# Mutating a minibinder against a CGNR zinc finger protein

The target was a zinc finger CGNR domain-containing protein from Euzebya, or possibly one domain of it.

Target sequence: MAPVGSSDVPRDFDAGTLCLQYLDAPEDPEDLSGWARTHLQVRDLLPLVDDERRDAQTLHDAVSRIAAMLVVGGAPSIGDIARLNRLADQPDLAPQVGAGGARGWPIEVSHGQVLATVARDAVLLVTDADHDRVRRCAAEDCDLVFLDTSRPGRRRWCSMSRCGNRAKVRAHRARASGPIHDVDDRPT

Starting minibinder: PPAALFRLLASFLEAREKGASREVLEAIFQELAEAYFRESRGRGESKIFKRLARALKRLYREFLAR

Backbone model:
Amino acid sequence: MAPVGSSDVPRDFDAGTLCLQYLDAPEDPEDLSGWARTHLQVRDLLPLVDDERRDAQTLHDAVSRIAAMLVVGGAPSIGDIARLNRLADQPDLAPQVGAGGARGWPIEVSHGQVLATVARDAVLLVTDADHDRVRRCAAEDCDLVFLDTSRPGRRRWCSMSRCGNRAKVRAHRARASGPIHDVDDRPT
Amino acid sequence: PPAALFRLLASFLEAREKGASREVLEAIFQELAEAYFRESRGRGESKIFKRLARALKRLYREFLAR
């Protein structure tokens, strides 16, 4: 999924929770179908309608502001809580038992159900004691946000395959090029 | 340099000194948090941004948490 005006998302990126995976996805609502197929394994989506486009933007903006507050130890604003609760109160994706006992969704669903599912995940994040583990990637040119579910609670990068390796290469170059004598090598 | 952050921080402190309502302080803090989020890109581990994050956490706890 290649967003217009957004940073690349590594293929192995795991935001740790659905609402942050949504926040980090492309902002174009027309890309919501592809995102939902990838991250929720929905199969057939009804056409995206104007109310759902507005709700997708509202949810994305609200989760963005909430993440910014959580990163600095604040709580979401009353307005963003109201927006989140309104979206979460809509019908969501209802889990189904499928062939062979696999968990799935109804075959045909709406984008509104996808958005409500994401909003409910955001409610769980905000109310979870672990919301103080919301992090942004430490890489210089990366905007990705994730929930650090690691046991040490010290995850620094959205992915090792890209941003962790970039940090290692930059630390090596700074040391090898010699423009700064006492540059500390940061852990990956 | 984080000039926007320092301007917003000064605005928060000035509003507090003038007795601004909780709603006004919350609005300025939301702008602060969003500005911190933008400006800390790739620099969140630097000394100044770590100090700013701690300062913002303290301001929220002291003036807005209750």

Nothing was measured in a lab: all structures and outcomes here are computer predictions.

## 1. Gly42Leu

Taken alone, Gly42Leu was predicted to bind far less tightly than the starting design, and was dropped. Gly42, in a binder loop, had grazed target Ala138, Ala139 and Glu140. The mutant could not be placed reliably on the target, perhaps because this spot needs glycine's small size or backbone freedom.

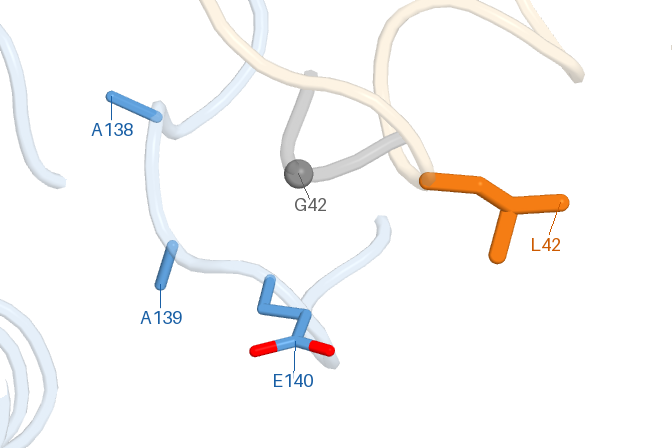
Gly42Leu overlaid on the earlier pose near target Ala138, Ala139 and Glu140, with the old residue gray, the new orange and the target blue. These views use one predicted model apiece and draw its polar contacts as dashes; the discussion ignores those that don't recur across predictions.

## 2. Ala53Gln and Tyr60Trp

This mutant was predicted to bind more avidly than the starting design, and became the best design so far. In the binder's third helix, Gln53 hydrogen-bonded to the backbone of target Val71, where alanine had made no lasting contact. Trp60 lost tyrosine's hydrogen bond to the target's Ala75 backbone, but still covered Met69, Gly74 and Ala75 and added Gly73, which binder Lys57 no longer touched. Either mutation could explain the gain.

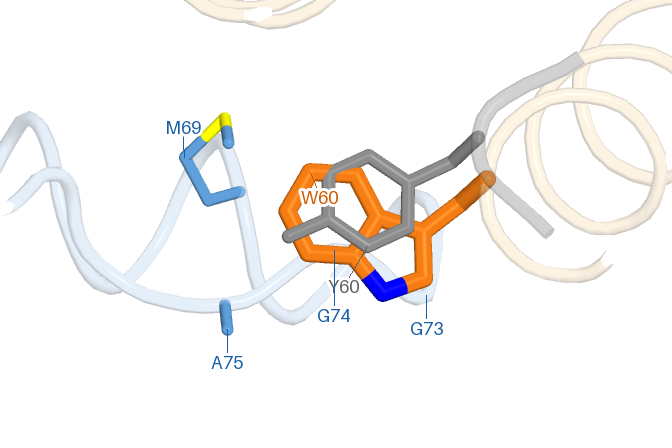
Tyr60Trp beside target Met69, Gly73, Gly74 and Ala75.

## 3. Phe29Trp and Arg38Tyr

With these mutations in place, the binder was predicted to badly underperform the best design so far, and both were discarded. In the second helix, Phe29 had rested on target Met69 and Val72, while Arg38 had no regular partner. No dependable complex emerged. The larger ring may have crowded that hydrophobic patch, though Tyr38 could also be responsible.

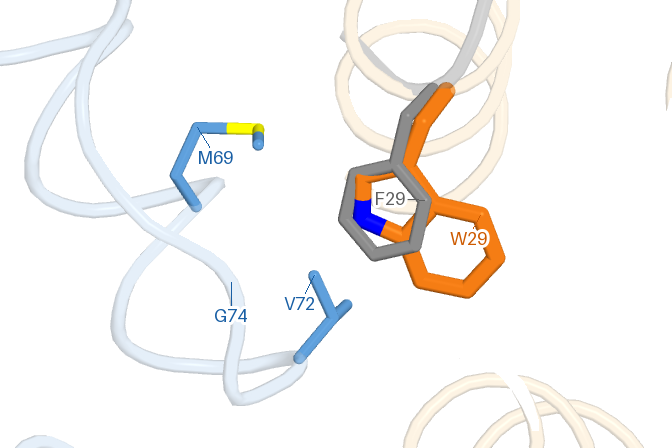
Phe29Trp beside target Met69, Val72 and Gly74.

## 4. Gly44Ala

Per the model, Gly44Ala probably boosted affinity greatly, making this the best design so far. The loop glycine had made no consistent contact, whereas alanine packed against target Arg136. Binder Ser40 also gained a hydrogen bond to Arg136, and binder Phe37 reached target Ala67. The added methyl group may have both filled a gap and steadied the loop.

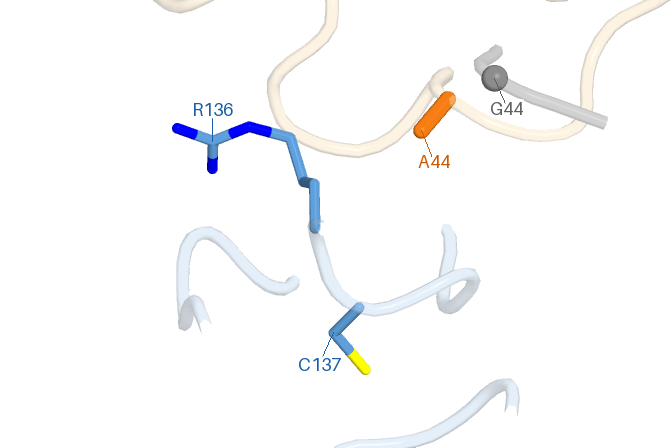
Gly44Ala beside target Arg136 and Cys137.

## 5. Glu34Val

The Glu34Val mutant was predicted to bind about as tightly as the best design so far, and was not kept. In the second helix, glutamate had leaned on target Arg65, while valine only brushed Arg65 and Ala68. Binder Gln30 gained a hydrogen bond to target Ser77, and binder Tyr36 lost touch with target Val71. Glutamate's charge seemed dispensable here.

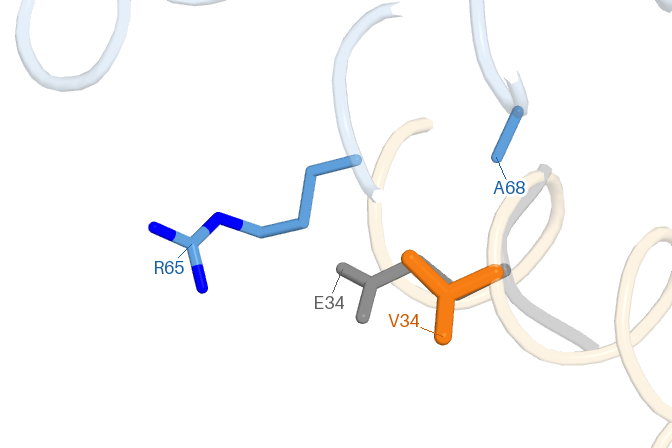
Glu34Val beside target Arg65 and Ala68.

## 6. Gln30Phe

The Gln30Phe mutant was expected to bind much less avidly than the best design so far, and was set aside. Phenylalanine, in the second helix, kept glutamine's contact with target Met69 and added Ser77. These contacts do not explain the loss, and touching more of the target was evidently no guarantee of improvement.

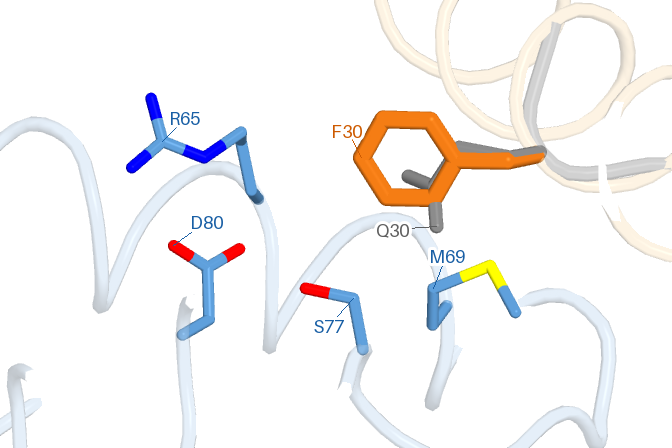
Gln30Phe near target Arg65, Met69, Ser77 and Asp80, with the old binder overlaid on the new pose.

## 7. Ala33Leu and Lys50Glu

With this pair, the modelled binder fell far short of the best design so far, and neither mutation was retained. Ala33, in the second helix, had sat against target Ala68 and Met69, while Lys50, in the third, had no stable contact. The mutant's placement was uncertain. Leucine may have been too bulky, but the charge reversal was not tested separately.

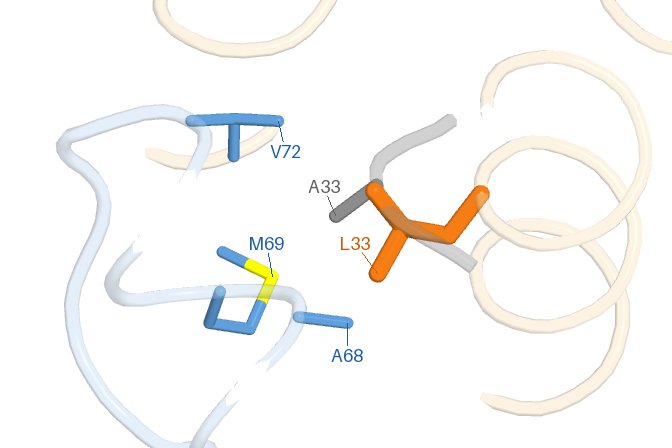
Ala33Leu beside target Ala68, Met69 and Val72.

## 8. Arg41His and Arg54Ile

Per the model, these mutations probably lowered affinity sharply, so the best design so far stood. In the binder's loop, Arg41 had formed a salt bridge with target Asp143. Histidine instead touched Asp141 and hydrogen-bonded to Asp143 and the Cys142 backbone, while binder Phe37 lost target Ala67. Position 54, in the third helix, had no lasting contact either way. Mostly neutral histidine may have been a poor substitute for the charge pair, though Ile54 could have contributed.

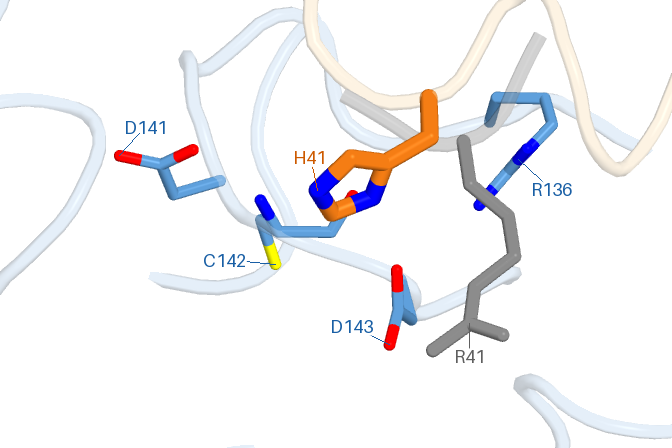
Arg41His beside target Arg136, Asp141, Cys142 and Asp143.

## 9. Lys18Ala and Glu45Gly

This mutant was predicted to bind more tightly than the best design so far, and took its place. Position 18, in the first helix, had no regular target contact before or after. In the loop, Glu45 had packed against target Ala138 and formed a salt bridge with Arg156, whereas glycine merely skimmed Ala138. Binder Lys50 also came near the like-charged Arg156. These contacts do not account for the gain, and neither mutation can be credited alone.

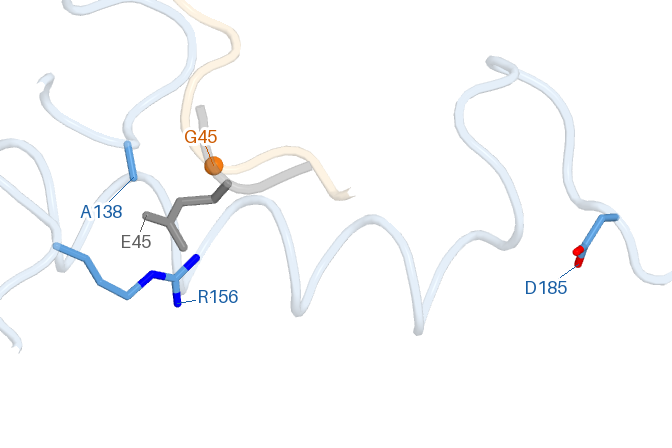
Glu45Gly near target Ala138, Arg156 and Asp185.

## 10. Ala33Leu

On its own, Ala33Leu was expected to bind far less avidly than the best design so far, and was rejected. Leucine added target Val72 to alanine's Ala68 and Met69, but the binder shifted. Its Glu34, Tyr36 and Phe37 lost target Arg65, Val72 and Ala67, respectively, while its Phe37 and Arg41 met the target's N-terminal segment. This suggested that a small residue here lets the second helix seat closely, consistent with mutant 7.

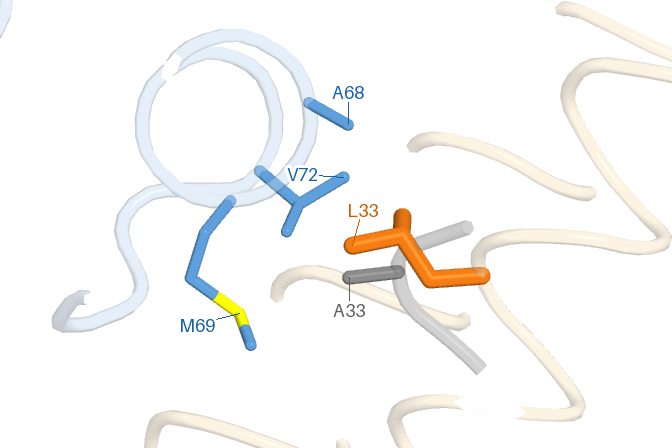
Ala33Leu beside target Ala68, Met69 and Val72.

## 11. Lys50Tyr and Trp60Leu

With these third-helix mutations, the binder was predicted to trail the best design so far by a wide margin, and both were dropped. Trp60 had covered target Met69 and the Gly73 to Ala75 loop, hydrogen-bonding to the Gly73 backbone. Lys50 had lain near target Arg156. No convincing complex formed in the model. Leucine lacks the broad ring and hydrogen-bond donor of both tyrosine and tryptophan, a plausible cause, although Tyr50 may share the blame.

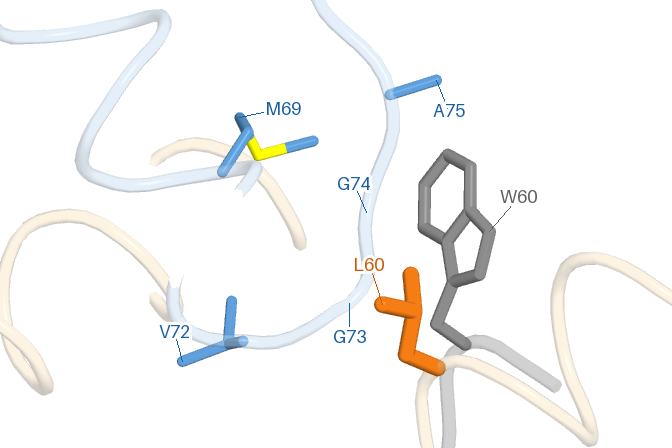
Trp60Leu overlaid on the earlier pose near target Met69, Val72, Gly73, Gly74 and Ala75.

## 12. Phe37Ile

Per the model, Phe37Ile probably lowered affinity relative to the best design so far, and was not adopted. From the second helix, Phe37 had spanned target Ala67, Ala68, Val71, Arg136 and Val145. Isoleucine kept only Ala68 and Arg136, including the backbone hydrogen bond to the latter. Though hydrophobic, it seemed too short to fill the site.

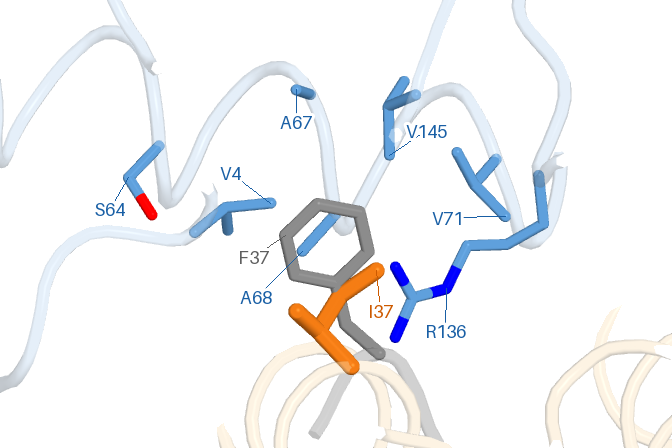
Phe37Ile among target Ala67, Ala68, Val71, Arg136 and Val145.

## 13. Phe37Thr and Lys57Leu

This mutant was predicted to bind much less tightly than the best design so far, and was discarded. Its position on the target was unresolved. Threonine, smaller and more polar than isoleucine, probably filled the Phe37 site even less well. However, replacing Lys57, which had lain against target Val72 from the third helix, may also have mattered.

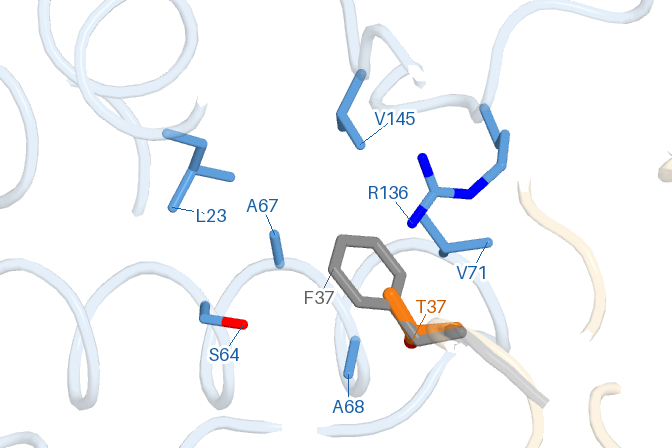
Phe37Thr overlaid on the earlier pose near target Ala67, Ala68, Val71, Arg136 and Val145.

## 14. Ser40Tyr and Leu56Ser

This mutant was expected to bind far less avidly than the best design so far, which remained unchanged. Ser40, in the second helix, had hydrogen-bonded to target Arg136, and Leu56, in the third, had packed against target Val72. No trustworthy arrangement was found. Added bulk at position 40 or lost hydrophobic surface at 56 could each explain this.

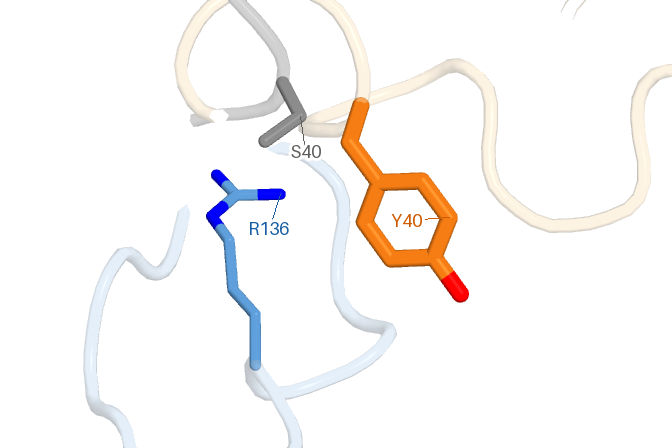
Ser40Tyr beside target Arg136.

## 15. Phe37Trp and Ser40Trp

With both tryptophans in place, the modelled binder greatly underperformed the best design so far, and neither was kept. Phe37 and Ser40 had both engaged target Arg136, but the mutant had no well-defined binding position. Large rings a helical turn apart may have overfilled the space, though their effects could not be separated.

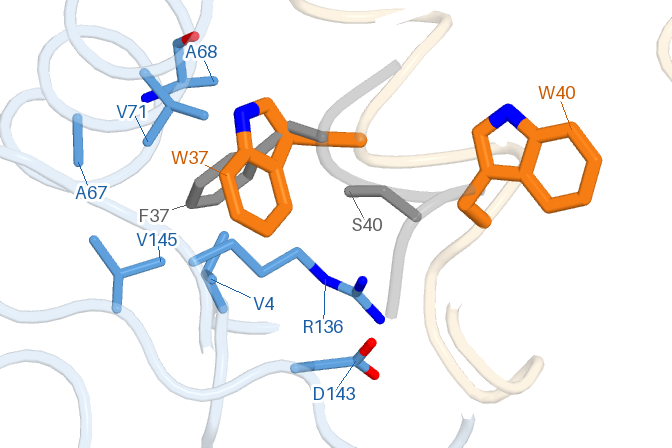
Phe37Trp and Ser40Trp near target Ala67, Ala68, Val71, Arg136, Asp143 and Val145.

## 16. Arg41Leu and Gly42Arg

Per the model, these loop mutations probably cut affinity steeply against the best design so far, and both were dropped. The mutant could not be positioned with confidence. Leucine cannot form Arg41's salt bridge with target Asp143, and the new arginine added bulk where Gly42 had lightly touched target Ala139, Glu140 and Cys142. Either could be responsible, echoing mutants 8 and 1.

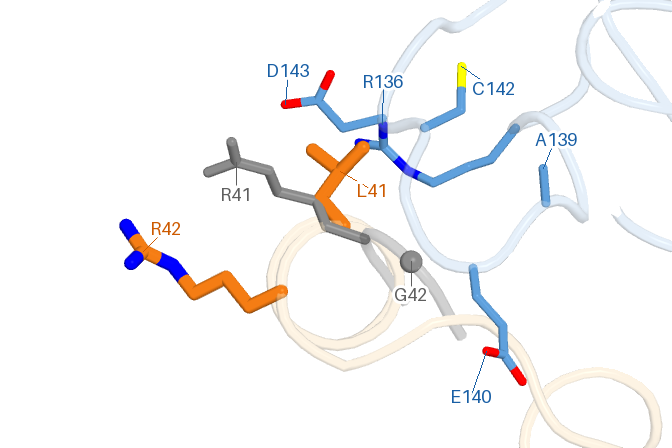
Arg41Leu and Gly42Arg overlaid on the earlier pose near target Arg136, Ala139, Glu140, Cys142 and Asp143.

## The best design and what the target wants

Mutant 9 was the best overall, carrying Lys18Ala, Gly44Ala, Glu45Gly, Ala53Gln and Tyr60Trp. Its interface was modelled with confidence, and it was predicted to bind far better than the starting design.

Final sequence: PPAALFRLLASFLEAREAGASREVLEAIFQELAEAYFRESRGRAGSKIFKRLQRALKRLWREFLAR

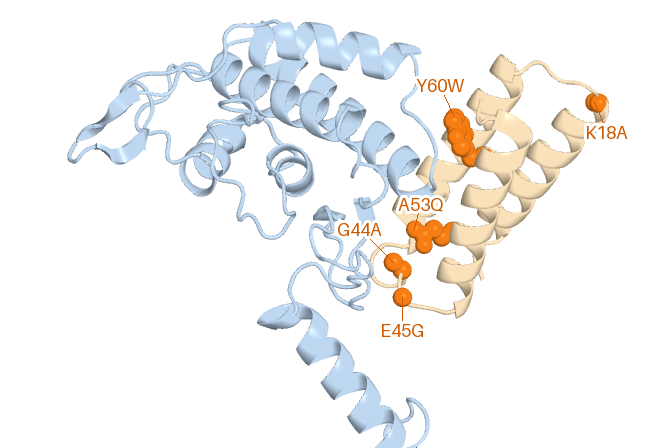
The final complex, with the target pale blue, the binder pale orange and side chains that differ from the start as orange spheres.

The predictions favored hydrophobic cover for the target helix bearing Ala68, Met69, Val71 and Val72, supplied by binder Phe29, Tyr36 and Leu56, with a small alanine at 33 and phenylalanine at 37 reaching across to the target's strands. The best design also used binder Gln53 and Trp60 to hydrogen-bond to the target's backbone, although they were only introduced together.

Around target Arg136 and the loop after it, the predictions favored small binder residues, most clearly Gly42 and Ala44 and probably Ser40. They also leaned toward a positive Arg41 facing target Asp143. Binder position 34 tolerated valine, and the Glu45 salt bridge proved dispensable in the model.

The predictions argued against extra bulk at binder positions 30, 33 and 42, and against shrinking Phe37. Less certainly, because these mutations came in pairs, they discouraged larger rings at 29, 37 and 40, and giving up Arg41, Leu56 or the aromatic ring at 60.